Designing a minibinder for a DUF4242 domain

An exposed β-strand edge poses a chemical problem: its backbone is polar and needs hydrogen-bond partners, while the side chains beside it may be greasy, aromatic or charged. The target here, a DUF4242 domain-containing protein from a Chloroflexota bacterium, offers such edges next to a helix. All structures and outcomes below are computed, and none comes from an assay.

Target sequence: MARFMVERAFPDGLEIPLTEEGAQACMSVVGTNAELGVTWVHSYVTEDHRKTFCIYDAPSPDAIRKAAKLNQLPADKITPVRVLDPYFYR

Starting binder, 88 residues: DNEWHFPELSPEEERIFMRFMRENGLRGIVLARKGDEFLLAEEYEEDGERYADMAIYRIEGDRLVELERLGIKFYVITMRTLREAASR

The two are predicted to dock like this:
Amino acid sequence: MARFMVERAFPDGLEIPLTEEGAQACMSVVGTNAELGVTWVHSYVTEDHRKTFCIYDAPSPDAIRKAAKLNQLPADKITPVRVLDPYFYR
Amino acid sequence: DNEWHFPELSPEEERIFMRFMRENGLRGIVLARKGDEFLLAEEYEEDGERYADMAIYRIEGDRLVELERLGIKFYVITMRTLREAASR
């Protein structure tokens, strides 16, 4: 199990999950990912809503690609990352 | 190499980053590196909402020196964000 960042581009803009419909769609995607062992941690979204950086815990990049395919989402770039959190260094 | 790559950190580099994050009370993620330059997403709260900003640091000796701050605000979307939006 490792942590990855998935970069996705949305040239026409992404509906922010601040709407009820958007939030429900995102939660459905999160549920689908979890069934494949791909745990969503959180996402960063640019102010223009055209790019996302989604953080996952997953067994491999292939698991992330499989989950993305099932959700009909792009997996443009998958990068292993290191989370830096003060709570890990008490 | 002149391109941004996976942010693999040596044990020394990880120790430097973790000390920096702890000393500044920061939470975030190293997104990429280019030699001794590192792109960080730094999280913060404003009016009860979570955001991130990106900055580039260089490791100098045993500390990080800020080279550039992008000044671009990123929204941080969590499960709490989704639940709150879905209940409106």
């Amino acid at each position: 199990m490792a942590r990855f960042m998935v970069e996705r581009a949305f040239p026409d803009g992404l509906e922010i999950p601040l709407t009820e419909e958007g939030a429900q769609a995102c939660m459905s995607v999160v549920g689908t990912n979890a069934e494949l062992g791909v745990t969503w941690v959180h996402s960063y979204v640019t102010e223009d809503h055209r790019k996302t950086f989604c953080i996952y815990d997953a067994p491999s990049p292939d698991a992330i690609r499989k989950a993305a395919k099932l959700n009909q989402l792009p997996a443009d770039k998958i990068t292993p990352v290191r989370v830096l959190d003060p709570y890990f260094y008490r | 190499d002149n391109e941004w790559h996976f942010p693999e950190l040596s044990p020394e580099e990880e120790r430097i980053f973790m000390r920096f994050m702890r000393e500044n009370g920061l939470r975030g993620i190293v997104l990429a590196r280019k030699g001794d330059e590192f792109l960080l997403a730094e999280e913060y709260e404003e009016d009860g909402e979570r955001y991130a900003d990106m900055a580039i640091y260089r490791i100098e000796g045993d500390r990080l020196v800020e080279l550039e701050r992008l000044g671009i605000k990123f929204y941080v979307i969590t499960m709490r964000t989704l639940r709150e939006a879905a209940s409106r």

Substitutions are always in the binder, and each mutant is compared with its parent, the best design so far. When several substitutions arrive together, any explanation is an inference.

A41L with I56L and I72L is likely to be highly beneficial for binding. On binder strand 2, leucine packs on target Y44 as alanine did, but offers the ring more hydrocarbon. Positions 56 and 72 make no steady target contact, though they could affect the binder's own packing. This mutant becomes the parent.

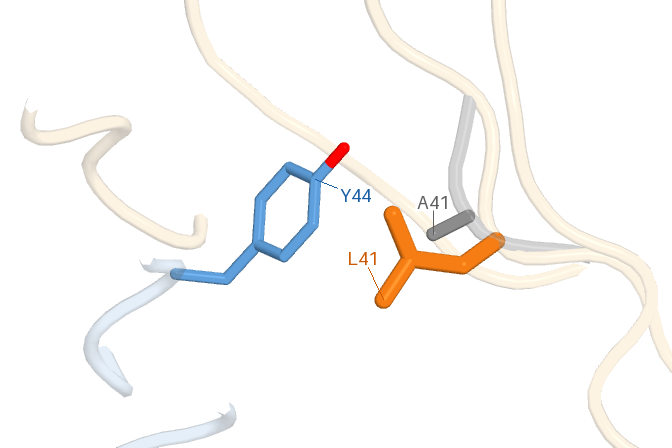
A41L beside target Y44, with the old side chain gray, the new one orange and target residues blue. Throughout, dashed lines are the polar contacts of just the one model drawn; only those that persist from model to model count as bonds in the text.

L41I with E43N and L82D appears to impair binding severely. Positions 41 and 43 still reach target Y44, but L82, on binder helix 2, had packed on target C26, M27 and W40. Aspartate loses those contacts and the pose shifts, probably because a charge is costly to bury there.

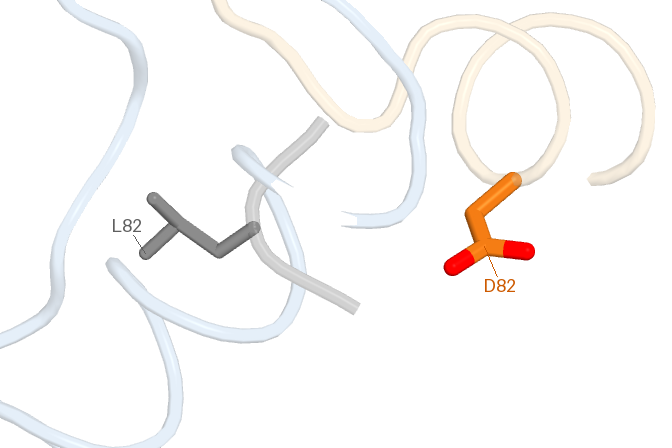
L82D, with the old binder laid onto the new pose and no target residue close enough to draw.

In the model, F17H with R50A probably impairs recognition. On binder helix 1, histidine still packs on target L84, but is a more polar partner for leucine than phenylalanine is. Alanine also gives up a glancing contact with target H42.

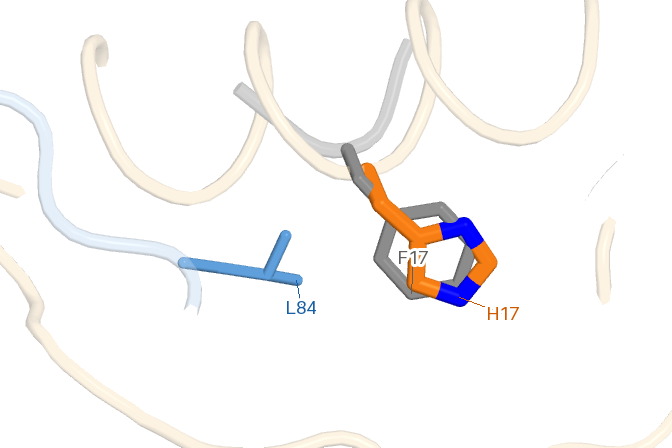
F17H beside target L84.

With K73E, L82G and R83M, predicted affinity falls far below the parent's. No reliable pose emerges. K73 and R83 only brushed the target, so I suspect glycine, which removes the leucine from target C26, M27 and W40 and also tends to destabilize helices.

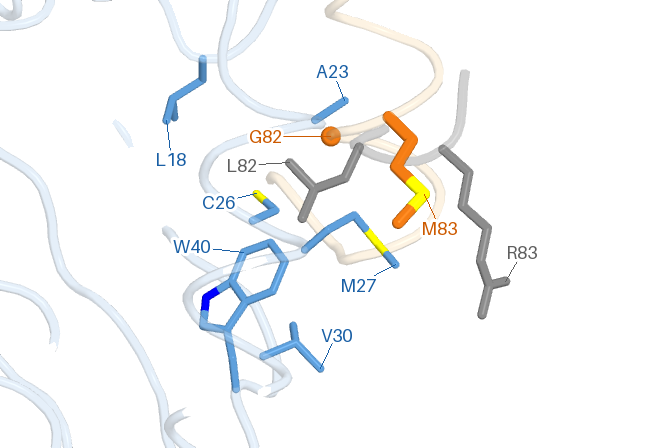
L82G and R83M with target L18, A23, C26, M27, V30 and W40.

The P7Q, V76I, I77V, T78D mutant is predicted to bind worse. Binder strand 4 keeps its packing on target Y44 and W40 and its backbone hydrogen bond to target S43. Aspartate now packs on target H42, while glutamine loses proline's light touch on target P80 and R82. These small changes offer no clear explanation.

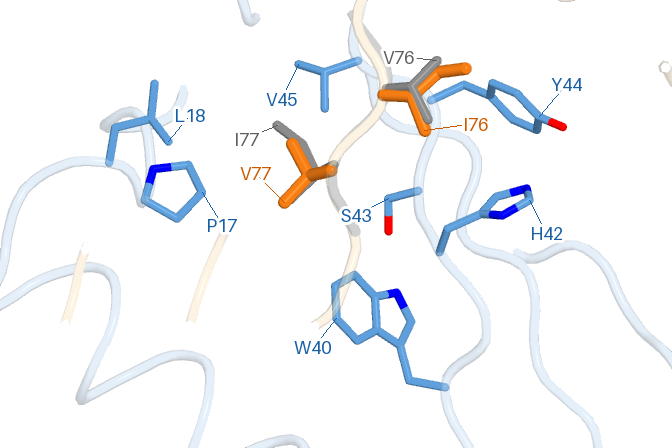
I77V and V76I with target W40, H42, S43, Y44 and V45.

E14G with L26M, R27F and L31N is likely to be detrimental. Binder E14 and R27 lose their salt bridges to target R82 and D85, respectively, and asparagine gives up leucine's packing on target M5. Both charge pairing and nonpolar contact are lost, and either could matter.

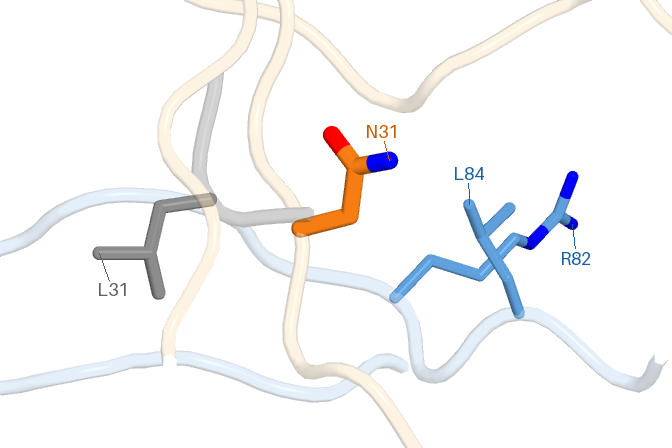
L31N near target R82 and L84, with the old binder laid onto the new pose.

F6M with I29F and F74Y appears to weaken binding. On binder strand 1, phenylalanine meets the same target residues as isoleucine, Y44, I55, V81 and V83, though a rigid ring may fit them less comfortably. Methionine loses target T79, and tyrosine loses target V45.

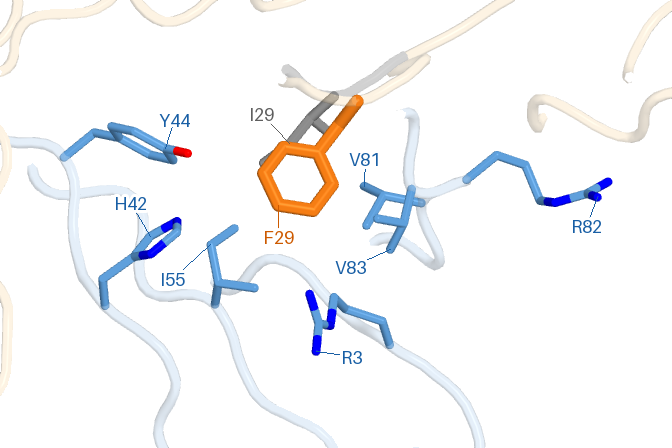
I29F with target Y44, I55, V81 and V83.

According to the model, L26Q with V76G, R83K and A86V probably impairs recognition greatly. The complex has no dependable pose. Of the replaced residues, only V76 packed firmly, on target Y44, and glycine would both remove that contact and loosen strand 4.

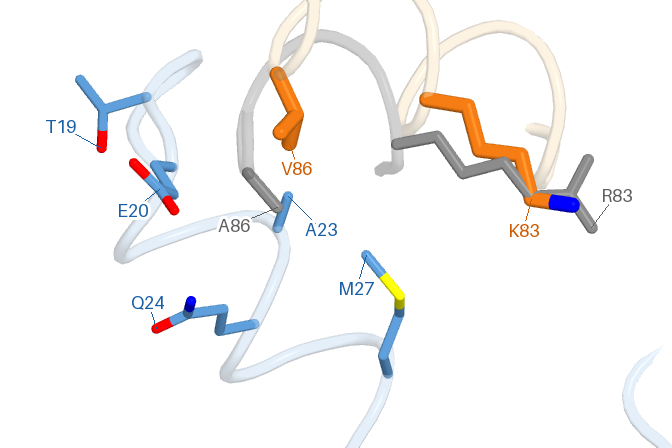
A86V and R83K with target E20, A23, Q24 and M27.

For F17H with R50F, I77E and L82F, computed affinity is sharply diminished. Again the binder cannot be placed with confidence. I77 and L82 both packed on target W40, so this mutant brings a charge and a bulky ring to one hydrophobic patch. F17H was also in an earlier unfavorable mutant.

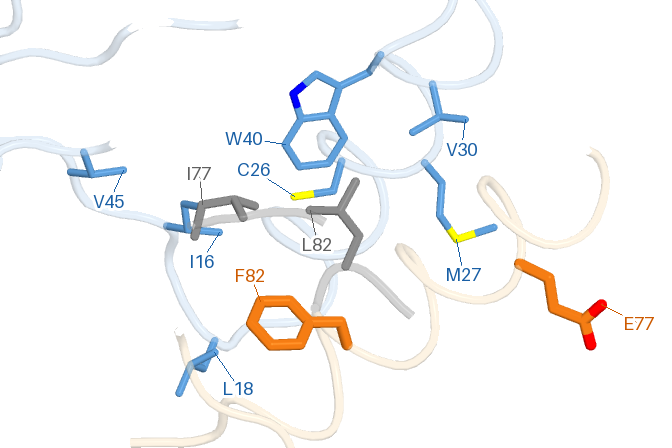
L82F and I77E with target L18, C26, M27, V30 and W40.

The G28R, M79F, A85F mutant is expected to bind about as well as the parent, which stays in place. Arginine trades glycine's backbone hydrogen bond to target L84 for packing on target H42 and V83. The phenylalanines on helix 2 add target V30 and T19, but binder M18, R22 and R27 lose contacts, so gains and losses may cancel.

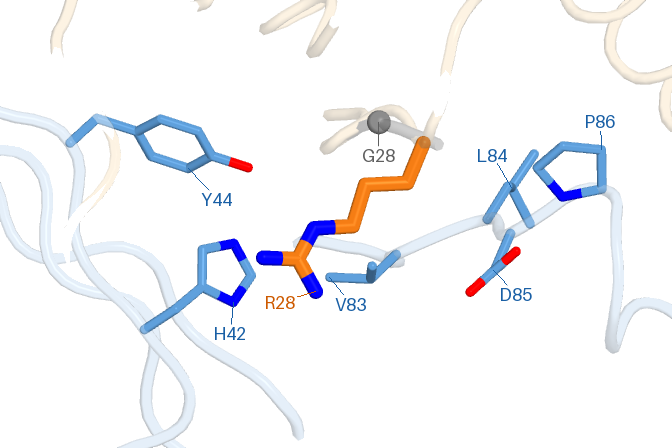
G28R with target H42, V83, L84 and D85.

E14Y with R22Q and V76Q is likely to be neutral, and is not carried forward. Tyrosine replaces the salt bridge to target R82 with packing on R82 and L84. Glutamine at 76 keeps target Y44 and adds a hydrogen bond to target H42, which suggests that this position can take a polar group.

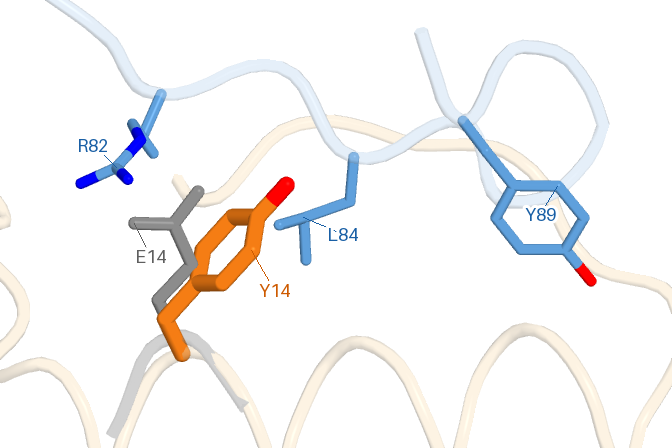
E14Y with target R82, L84 and Y89.

W4Y with G28S appears to improve binding. Tyrosine packs on target T79, where tryptophan had no steady contact, and in the same binder loop F6 gains target A2 and F4 while P7 gains target V81. Serine lacks glycine's backbone bond to target L84, so the benefit may lie in a better seated loop or a rearranged strand 1. This becomes the parent.

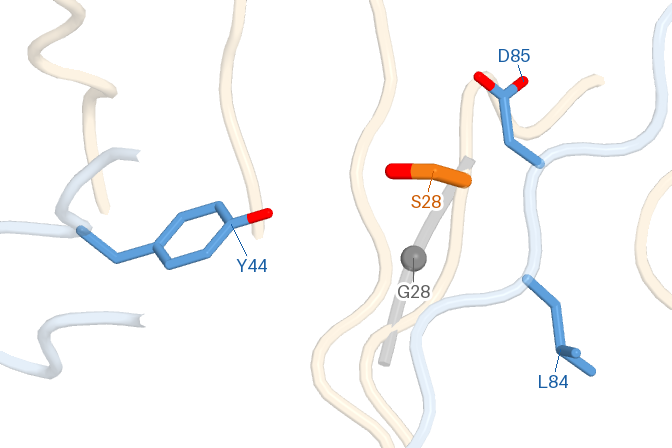
G28S with target Y44, L84 and D85.

In the model, Y4F with R22F, L70K and G71E probably enhances recognition. The contacts do not explain it: F4 only grazes target T79 and P80, E71 grazes target T46, positions 22 and 70 make no steady contact, and binder K73 lets go of target E47. Replacing glycine might steady strand 4. All four substitutions are carried forward.

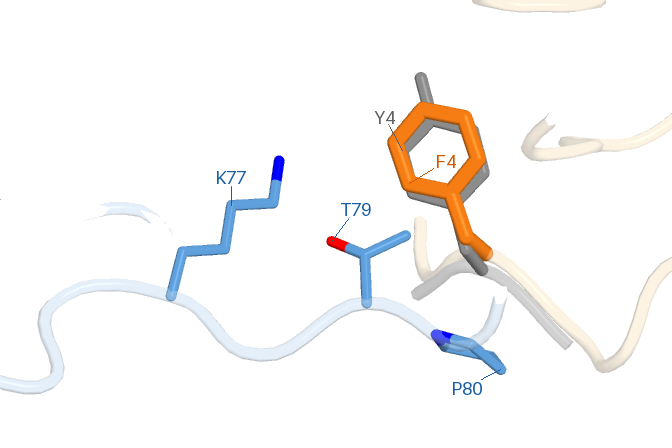
Y4F with target K77, T79 and P80.

With E14Y, L41P and E71D, predicted affinity drops steeply. Tyrosine exchanges the salt bridge to target R82 for packing on target L84, but E14Y was tolerated in other company. Proline is the stronger suspect: it still touches target Y44, yet lacks the amide hydrogen that strand pairing uses.

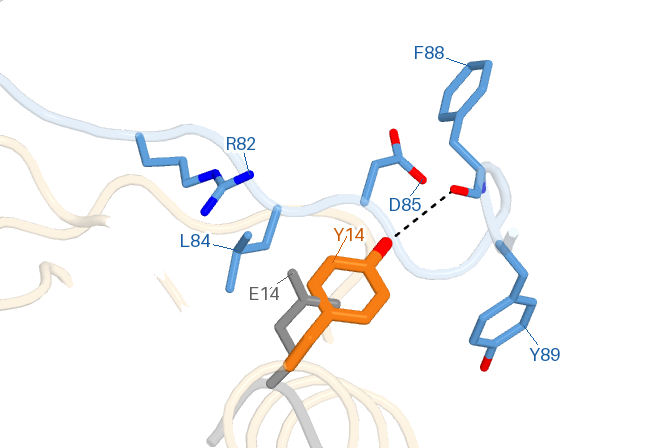
E14Y with target R82, L84 and Y89.

The L31F, L41Y, E71T mutant is predicted to bind less well. Phenylalanine keeps the backbone bond to target R82 and adds packing on R82 and L84, while tyrosine extends beyond target Y44 to M5 and F53. More contact need not mean a better fit, and these rings may crowd the interface.

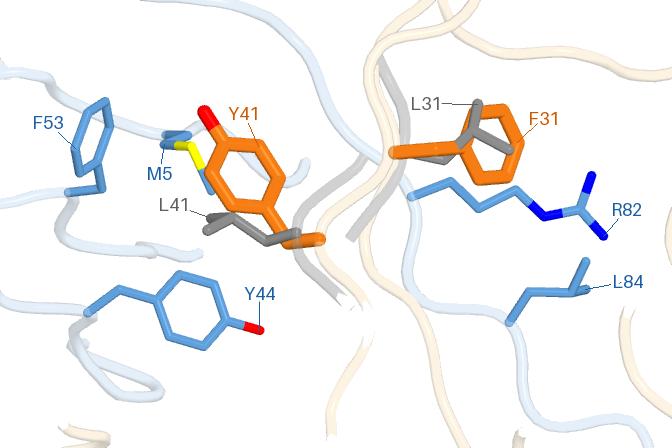
L31F and L41Y with target M5, Y44, F53, R82 and L84.

F4Y with R50E is likely to be unfavorable for binding. Tyrosine regains target T79, but binder Y75 and A85 lose target H49 and L18. Position 50 has no steady contact before or after, so the charge reversal could act only indirectly, and the cause remains unclear.

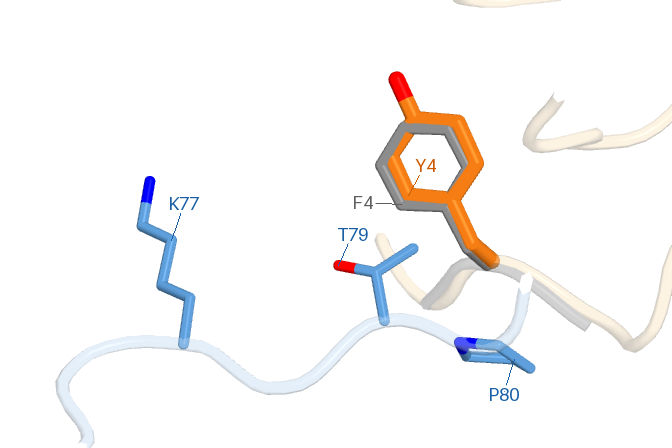
F4Y with target K77, T79 and P80.

R27W with V30T, E71L and F74Y appears to impair binding substantially. In this parent, strand 1 has slipped one residue from its starting register, so V30 now packs on target Y44, I55 and V81. Threonine loses Y44 and I55, plausibly because its hydroxyl suits that nonpolar spot poorly. The other three positions keep their contacts.

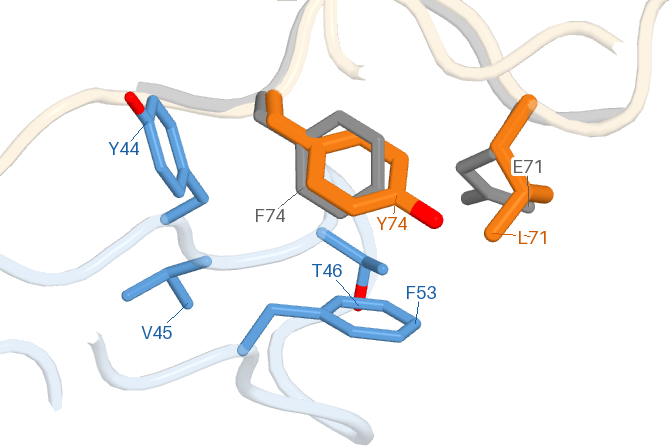
F74Y and E71L with target Y44, V45, T46 and F53.

By the model's account, P7R with R27K, F74Y and R83N probably damages recognition badly. Arginine loses proline's packing on target V81 and R82, and may be repelled by the latter. Binder A85 also loses target L18. Tyrosine keeps phenylalanine's partners, yet every mutant carrying F74Y has fared worse, so its hydroxyl may be unwelcome near target F53.

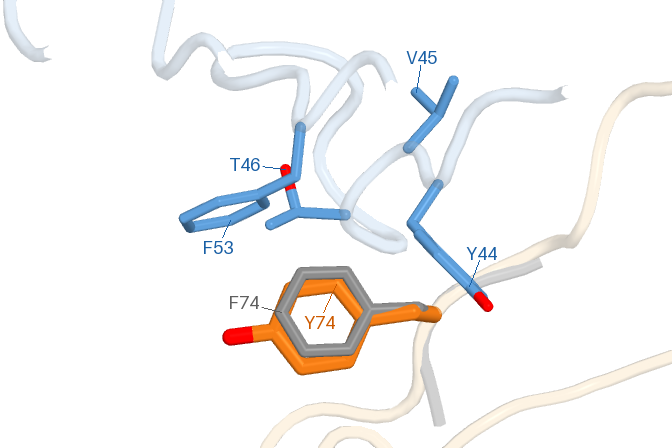
F74Y with target Y44, V45, T46 and F53.

For F4Y with S28R, I77L and T81E, computed affinity is lower than the parent's. Tyrosine, arginine and leucine all add packing, on target T79, on H42, V83 and D85, and on P17, respectively. However, binder positions 81 and 85 both lose touch with target L18, perhaps because glutamate is a poor neighbor for it.

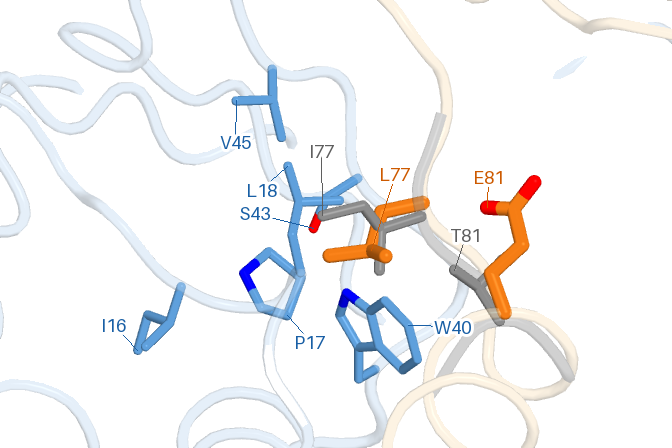
I77L and T81E with target P17, L18, W40 and S43.

The best design overall is the Y4F, R22F, L70K, G71E mutant, which is predicted to bind far better than the start. Relative to the starting sequence it carries W4F, R22F, G28S, A41L, I56L, L70K, G71E and I72L.

Final binder: DNEFHFPELSPEEERIFMRFMFENGLRSIVLARKGDEFLLLEEYEEDGERYADMALYRIEGDRLVELERKELKFYVITMRTLREAASR

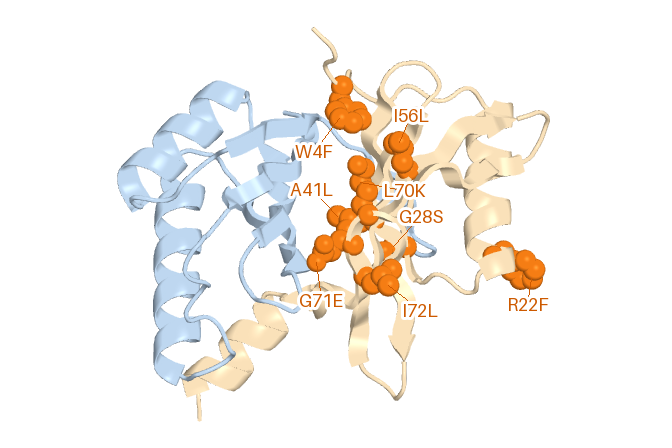
The final complex, with the target pale blue, the binder pale orange and side chains that differ from the start shown as orange spheres.

The predictions favor a binder that pairs with both strand edges of this target. Binder I29 and L31 make backbone hydrogen bonds to target L84 and R82, while binder Y75 and I77 do the same with target V45 and S43. Between these edges, target Y44 is the hub, best served among the residues tried by valine at binder position 30, leucine at 41, a hydrogen-bonding glutamate at 43 and phenylalanine at 74. Position 76 needs a side chain, though apparently not a strictly nonpolar one.

On one flank, target W40 and the neighboring helix favor aliphatic residues at binder positions 77 and 82, with a hydrophobe at 79. On the other, binder F17 and M21 cover target L84, P7 rests on target V81 and R82, and E14 supplies a salt bridge to R82 that seems replaceable. The models argue against charges beside target W40, glycine at binder 76 or 82, proline at 41, hydroxyls at 30 or 74, and larger rings at 31 or 41. Since no substitution was tried alone, these are tendencies read from combinations.